# Fitting a minibinder to a bacterial protein-tyrosine-phosphatase

The starting design is a 93-residue minibinder that rests its third and fifth helices against a protein-tyrosine-phosphatase from a Planctomycetota bacterium.

Target sequence: MLIAAVCTGNTCRSPMLERLLHRALNERGLVDFSVVSAGVAASDGDPASAHAITCMSDYGIDLSDHRSRHISHLDLPRVQLFITMSDRHAALLRSLGVDAERIVVAGEEEGIPDPFGGAIDDYKGAAQSLAQVAEDFAAAAEARKHSH

Starting design: MSIMEEFEEFARERFEKVKDELKTEEAMRSFLSSILKEFFGLSDDLIDKILGPFLKLWDADEFKNNPDKIFEAFFLMLEDFFERHGIEPEKNQ

Predicted complex (target, then binder):
């Protein structure tokens, strides 16, 4: 199952969710999942922001090799679930032809606030929220596998 | 009425007059650039940063067959861009 985390620049929220979700799934032995990330307005090849790298190191995740990519590099029909950081990202995906049932907004209806340009505490807050999103998803996926 | 609501009204009025001509990426880029310059007075550099990533989302068939959809999606991208960069947009004088 291919999952894509989507934010604006693919340097802050979506790379963090990609790695947190990948780890949460692997820790539960859910090896049939693949996680990628992209940005609706990303430049290609940018590193993750320094604060995102710092936050992820506190989770034991090395984000320093991340390189941003524009969502146009994704094969949208192949992505089975999009996890977006905001309602605007979800609306944009729908306008690109992605069915609403394939889109989930992280952190409920409001999404995850963009920490870009903010202080380290803004990134820590986003990381904590995204870690919870990752754990909730992985737990639900594990429960579905065992109940099937 | 917020500045973004005023822009949307301005933009839709202009779009309706020319939409039958907006069937390519280049035509849509030219149109969106012109309304951003006229209403907000944005620099060419900033406009390119907004429009480059946005226009890459669509292929030639979408520009040809669905220009209305692309145009409406532009407002979502623009609001996201302004919010991300902390831009408080103001009308051009």
């Amino acid at each position: 199952m291919l999952i894509a985390a989507v934010c604006t620049g693919n340097t802050c929220r979506s790379p963090m969710l990609e790695r947190l979700l990948h780890r949460a799934l692997n820790e539960r032995g859910l090896v049939d999942f693949s996680v990628v990330s992209a940005g609706v307005a990303a430049s290609d090849g940018d590193p993750a922001s320094a604060h995102a790298i710092t936050c992820m190191s506190d989770y034991g995740i090395d984000l320093s090799d991340h390189r941003s990519r524009h969502i146009s590099h994704l094969d949208l029909p192949r992505v089975q679930l999009f996890i977006t950081m905001s309602d605007r990202h979800a609306a944009l995906l729908r306008s690109l032809g992605v069915d609403a049932e394939r889109i989930v907004v992280a952190g409920e209806e409001e999404g995850i606030p963009d920490p870009f340009g903010g202080a380290i505490d803004d990134y820590k807050g986003a990381a904590q929220s995204l870690a919870q999103v990752a754990e909730d998803f992985a737990a639900a996926a594990e429960a579905r596998k065992h109940s099937h | 009425m917020s500045i973004m609501e005023e822009f949307e009204e301005f933009a839709r009025e202009r779009f309706e007059k020319v939409k039958d001509e907006l069937k390519t990426e280049e035509a849509m880029r030219s149109f969106l650039s012109s309304i951003l310059k006229e209403f907000f007075g944005l620099s060419d550099d900033l406009i390119d940063k907004i429009l480059g990533p946005f226009l890459k989302l669509w292929d030639a068939d979408e520009f040809k067959n669905n220009p209305d959809k692309i145009f409406e999606a532009f407002f979502l991208m623009l609001e996201d861009f302004f919010e991300r960069h902390g831009i408080e947009p103001e009308k051009n004088q």

On the binder's helix 3, Pro53, Lys56 and Leu57 gather around target His70, while Trp58 in the adjoining loop meets target Ser95 and Leu96. Helix 5 presents the hydrophobic Leu76 and Met77, then the charged Glu79, Asp80, Glu83 and Arg84.

All structures and outcomes here are computed, and none comes from an experiment. Each candidate is built from and compared with the working design, the best so far.

## 1. L76V

Problem: What does L76V, a shorter side chain on helix 5, do?

Solution: Predicted affinity falls sharply. Binder Leu76 lies against target Ala91 and Leu92, and the valine candidate has no reliable placement. Valine may be too short to reach this hydrophobic patch.

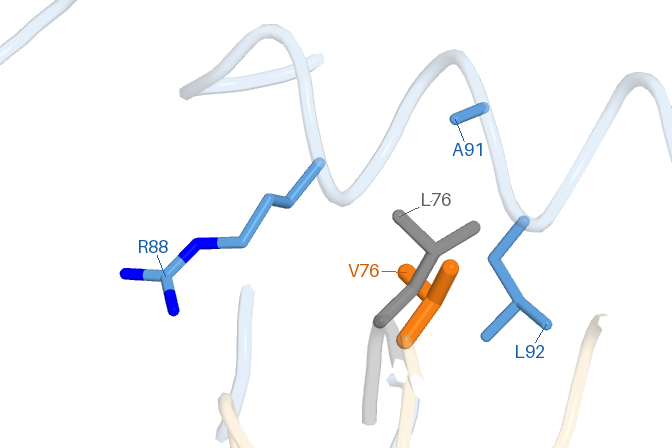
L76V beside target Arg88, Ala91 and Leu92, with the old side chain gray, the new one orange and target residues blue. These views use one predicted model apiece and draw its polar contacts as dashes; the text goes by what most predictions agree on, which may be fewer bonds.

## 2. L76V+D80Y

Problem: How does that valine fare with a tyrosine one turn along, in L76V+D80Y?

Solution: The candidate ranks lower. Binder Asp80 hydrogen-bonds to target Thr8, but the tyrosine's contacts are uncertain. The drop is milder than with L76V alone, so tyrosine may partly compensate.

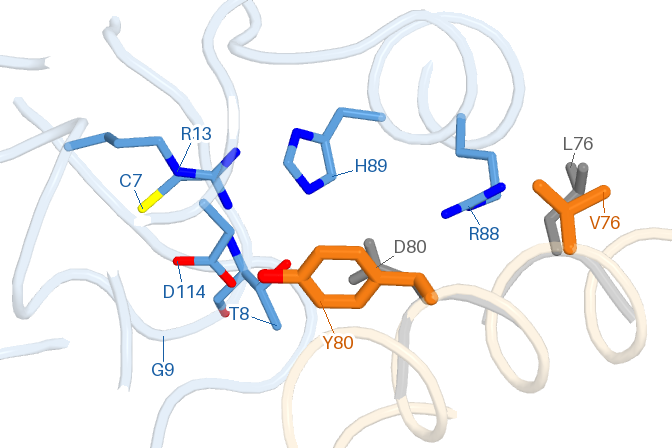
L76V+D80Y overlaid on the working design's pose, near target Thr8, Arg88 and His89.

## 3. P53R+M77Y

Problem: What happens when P53R+M77Y enlarges a side chain on each contacting helix?

Solution: Predicted affinity is far lower. Binder Pro53 touches target Ala41 and makes a backbone hydrogen bond to target His70, while binder Met77 covers target Val40. No dependable complex emerges, and either replacement could crowd the interface.

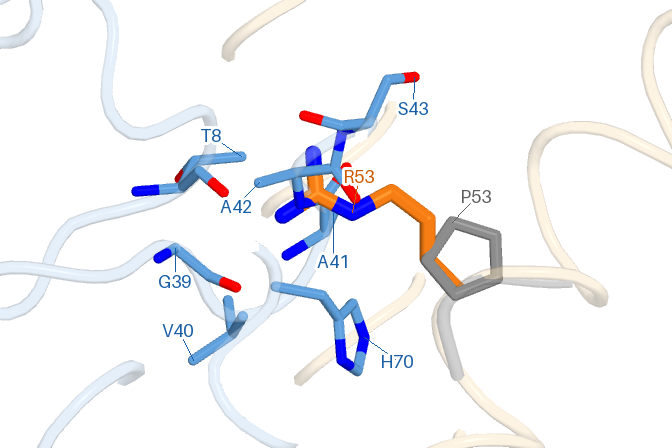
P53R overlaid on the working design's pose, near target Val40, Ala41 and His70.

## 4. R84Y

Problem: How does R84Y, trading charge for an aromatic ring on helix 5, compare?

Solution: Predicted affinity is about unchanged, and the mutation is not kept. Binder Arg84 forms a salt bridge with target Asp114 but sits near the like charge of target Arg13. Tyrosine loses both, stays against target Thr8 and Phe116, and adds contact with Gly9 and a hydrogen bond to Thr11. Gains and losses plausibly cancel.

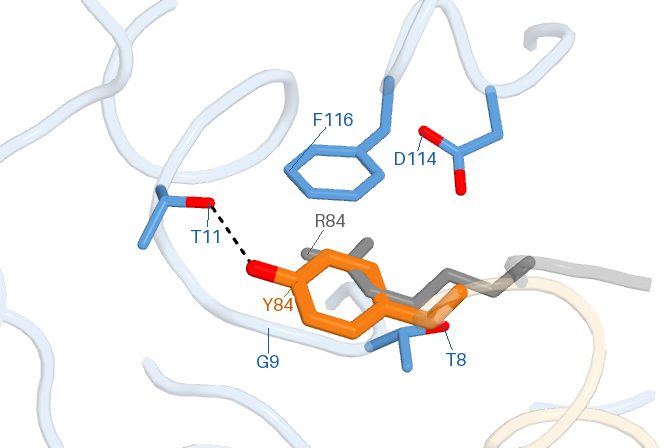
R84Y among target Thr8, Gly9, Thr11, Asp114 and Phe116.

## 5. K56D+L57S

Problem: What follows from the small polar residues of K56D+L57S on helix 3?

Solution: The pair ranks far lower. Both original residues lean on target His70, and binder Leu57 also reaches target Leu96. With no trustworthy new pose, lost hydrophobic contact and reversed charge are both possible causes.

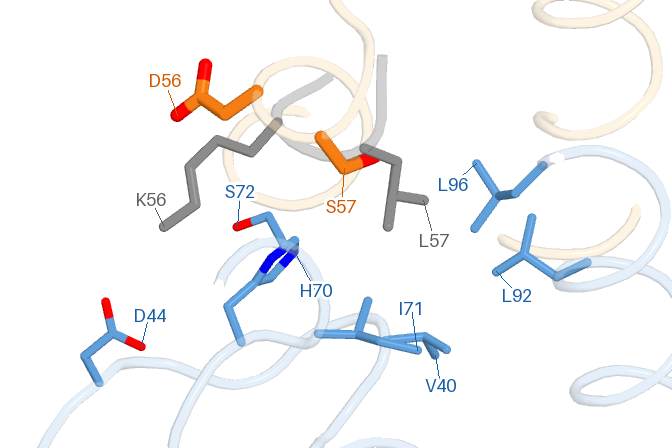
K56D+L57S overlaid on the working design's pose, near target His70 and Leu96.

## 6. P53E

Problem: How does P53E, an acid on helix 3, perform?

Solution: Predicted affinity falls steeply. Proline's contacts with target Ala41 and His70 give way to an uncertain arrangement. Its compact, rigid ring may suit this spot better than a long, charged chain.

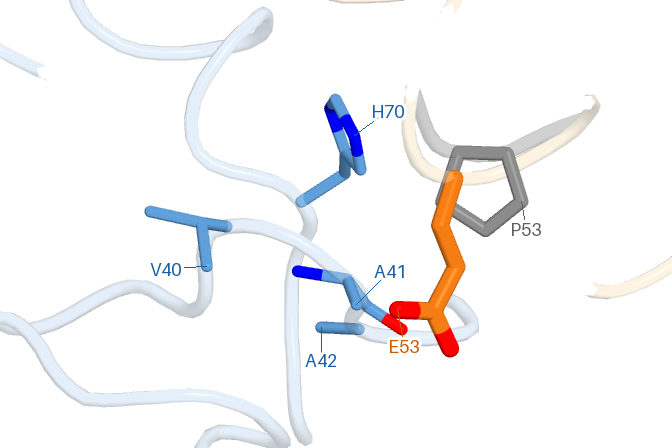
P53E overlaid on the working design's pose, near target Ala41 and His70.

## 7. L57G+R84Q

Problem: Where does L57G+R84Q rank, with one side chain removed and another neutralized?

Solution: It ranks far lower, with no convincing pose. Glycine cannot replace leucine's bulk against target His70 and Leu96, and glutamine cannot form arginine's salt bridge with target Asp114. Their effects cannot be separated here.

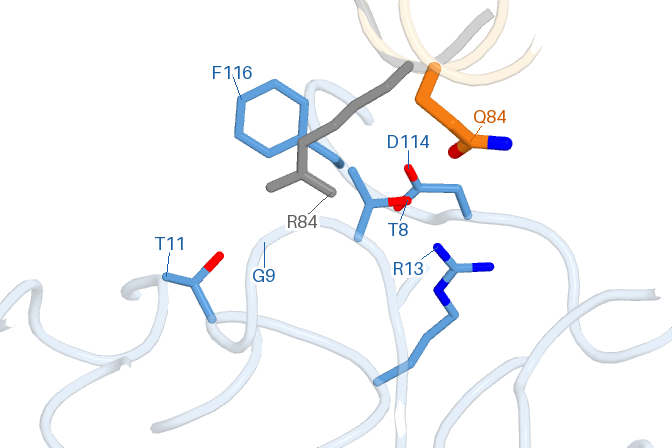
R84Q overlaid on the working design's pose, near target Thr8, Asp114 and Phe116.

## 8. A73V+E83Y

Problem: What does the added bulk of A73V+E83Y do on helix 5?

Solution: Predicted affinity is much lower. Binder Ala73 only grazes target Leu92 and Ser95, whereas binder Glu83 pairs with the positive target Arg88. The new contacts are unresolved, so crowding or the missing salt bridge could be responsible.

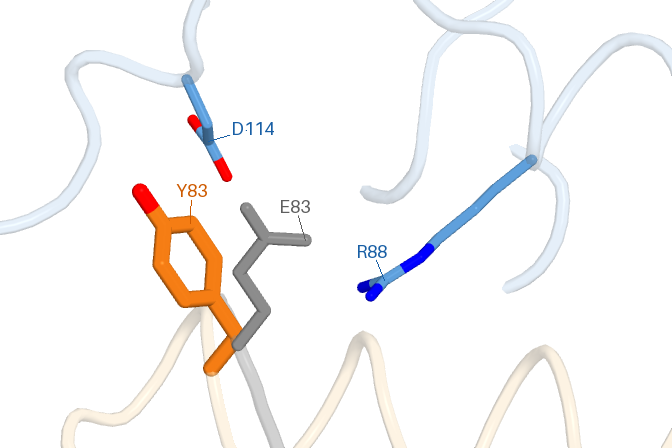
E83Y beside target Arg88 and Asp114.

## 9. K69R+L76M

Problem: Do two conservative mutations on helix 5, K69R+L76M, matter?

Solution: Predicted affinity falls a long way. Binder Lys69 merely brushes target Ser95, while binder Leu76 sits on target Ala91 and Leu92. This candidate cannot be placed reliably. Flexible methionine may fit less well than leucine, though it is not tested alone.

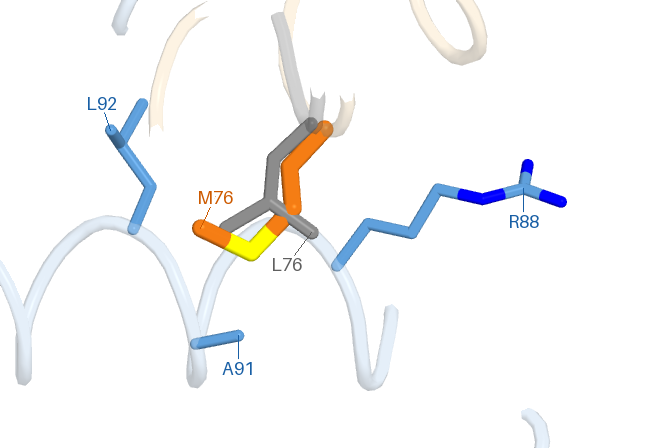
L76M beside target Arg88, Ala91 and Leu92.

## 10. K56E+E79Q

Problem: What results when K56E+E79Q reverses one charge and removes another?

Solution: The candidate ranks much lower. It replaces the lysine resting on target His70 and a glutamate that forms a salt bridge with target Arg88. Either loss could matter, and no clear pose settles which.

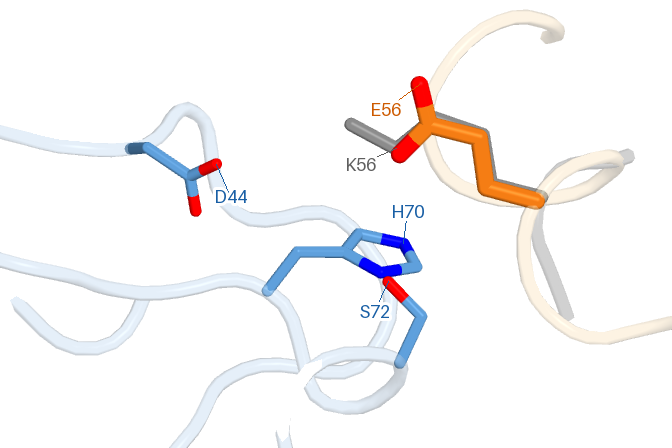
K56E beside target Asp44, His70 and Ser72.

## 11. K69R+D80F

Problem: How does K69R+D80F fare, exchanging one base for another and an acid for an aromatic ring?

Solution: Predicted affinity rises sharply, and both mutations enter the working design. Binder Phe80 gives up aspartate's hydrogen bond to target Thr8 and nestles among target Thr8, Val40, Arg88, His89 and Leu92. Binder Arg69 only skims target Ser95, Leu96 and Gly97. Helix 3 contacts also shift, with binder Leu57 gaining target Ile71 and Ser72, and binder Lys56 leaving target His70. Burying the ring is a likely explanation, but the mutations arrive together.

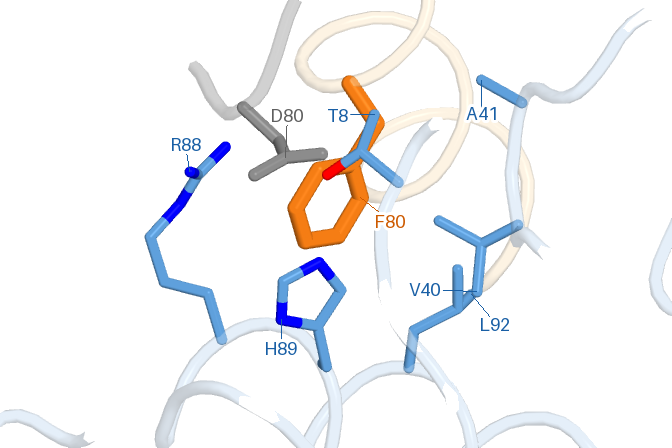
D80F among target Thr8, Val40, Arg88, His89 and Leu92.

## 12. P53A

Problem: What does P53A, a small nonpolar replacement on helix 3, change?

Solution: Predicted affinity is lower. Proline and alanine both touch target His70, so the contacts do not explain the difference. Proline's restraint on the backbone may contribute.

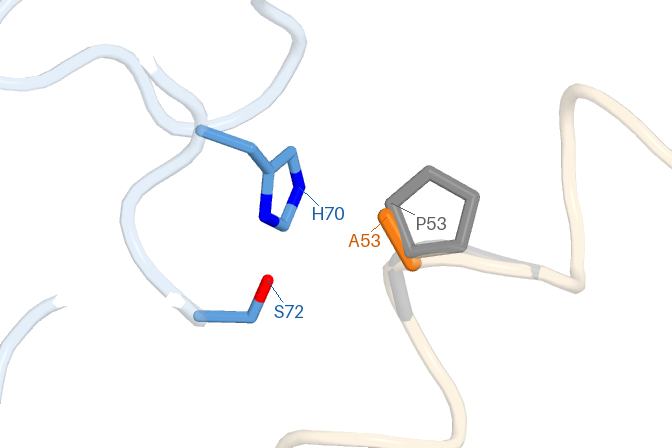
P53A beside target His70 and Ser72.

## 13. F80L

Problem: How does F80L, still hydrophobic but no longer aromatic, compare?

Solution: It ranks far lower. Phenylalanine fills the pocket between target Thr8, Val40, Arg88, His89 and Leu92, where leucine makes only glancing contact. This single mutation shows that binder Phe80 matters, probably through its size and flat shape.

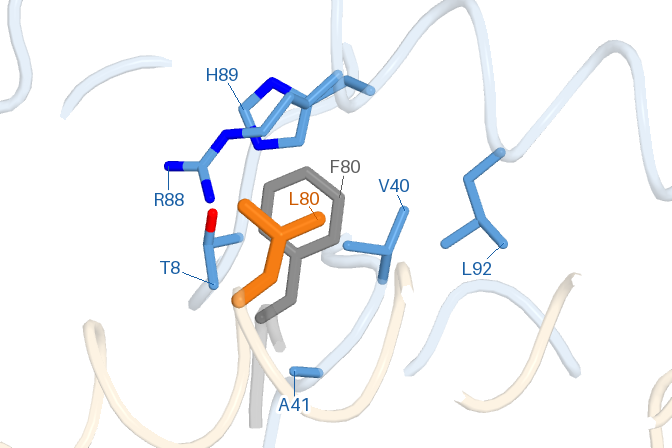
F80L among target Thr8, Val40, Arg88, His89 and Leu92.

## 14. R69H+F80E

Problem: What happens when R69H+F80E puts histidine and glutamate on helix 5?

Solution: Predicted affinity falls heavily, despite new polar contacts. Binder His69 hydrogen-bonds to the backbone of target Ser95, a residue arginine only skims. Binder Glu80 hydrogen-bonds to target Thr8 and His89 and forms a salt bridge with target Arg88. These bonds may not repay losing the ring and stripping water from a charge.

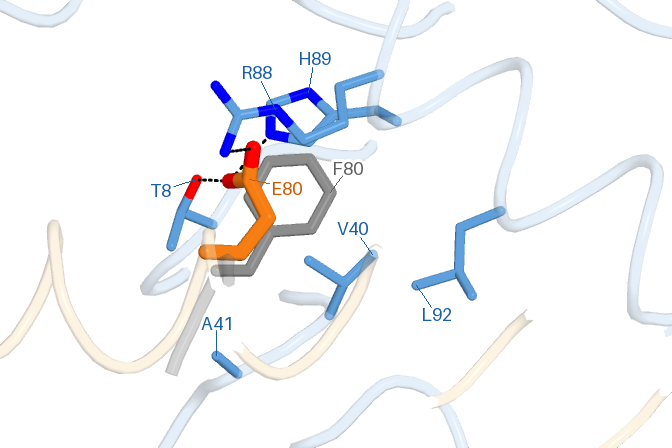
F80E among target Thr8, Val40, Arg88, His89 and Leu92.

## 15. R84Y

Problem: What does R84Y do in the current working design?

Solution: Predicted affinity is higher, and the mutation is kept. Here binder Arg84 contacts target Thr8, Gly9 and Phe116 and hydrogen-bonds to target Thr11. Tyrosine instead lies against target Thr8, Gly9 and Ala41, and binder His85 gains a hydrogen bond to that alanine's backbone. Unlike in candidate 4, there is no salt bridge with target Asp114 to lose, which may explain the different outcome.

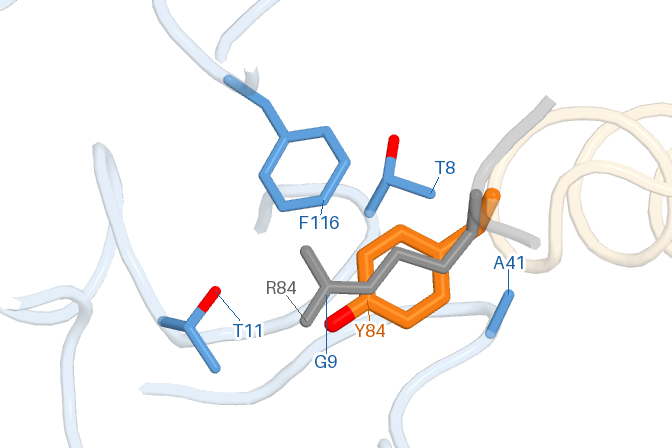
R84Y among target Thr8, Gly9, Thr11, Ala41 and Phe116.

## What this target wants from a binder

The best design overall carries K69R+D80F+R84Y. It ranks far higher than the start, and its interface is predicted with confidence.

Final design: MSIMEEFEEFARERFEKVKDELKTEEAMRSFLSSILKEFFGLSDDLIDKILGPFLKLWDADEFKNNPDRIFEAFFLMLEFFFEYHGIEPEKNQ

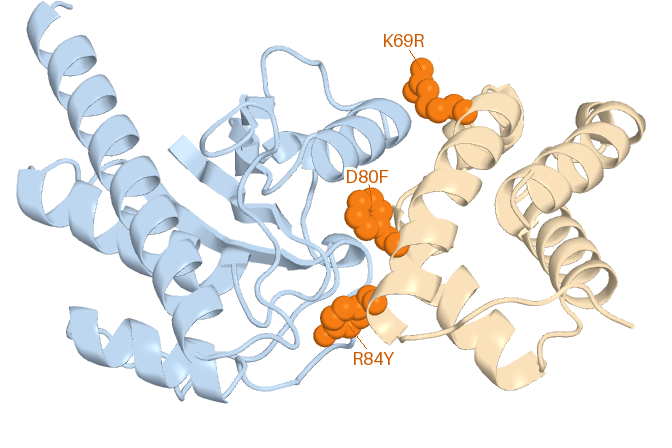
The whole final complex, with the target pale blue, the binder pale orange and the K69R+D80F+R84Y side chains as orange spheres.

The predictions favor phenylalanine at binder position 80, filling the pocket lined by target Thr8, Val40, Arg88, His89 and Leu92. In that setting they also favor tyrosine at 84, against the target loops carrying Gly9 and Ala41. Binder Arg69 is carried along with no benefit shown on its own.

Around this core, they favor keeping binder Pro53 on target His70 and binder Leu76 on target Leu92. They also support a hydrophobic binder Leu57 against target Ile71, Ser72 and Leu96, and an acidic binder Glu83 opposite target Arg88, though that evidence comes from paired mutations.

In the binder, the predictions argue against replacing Pro53, shortening Leu76 or putting leucine at 80, and probably against an acid at 80, even one that makes hydrogen bonds.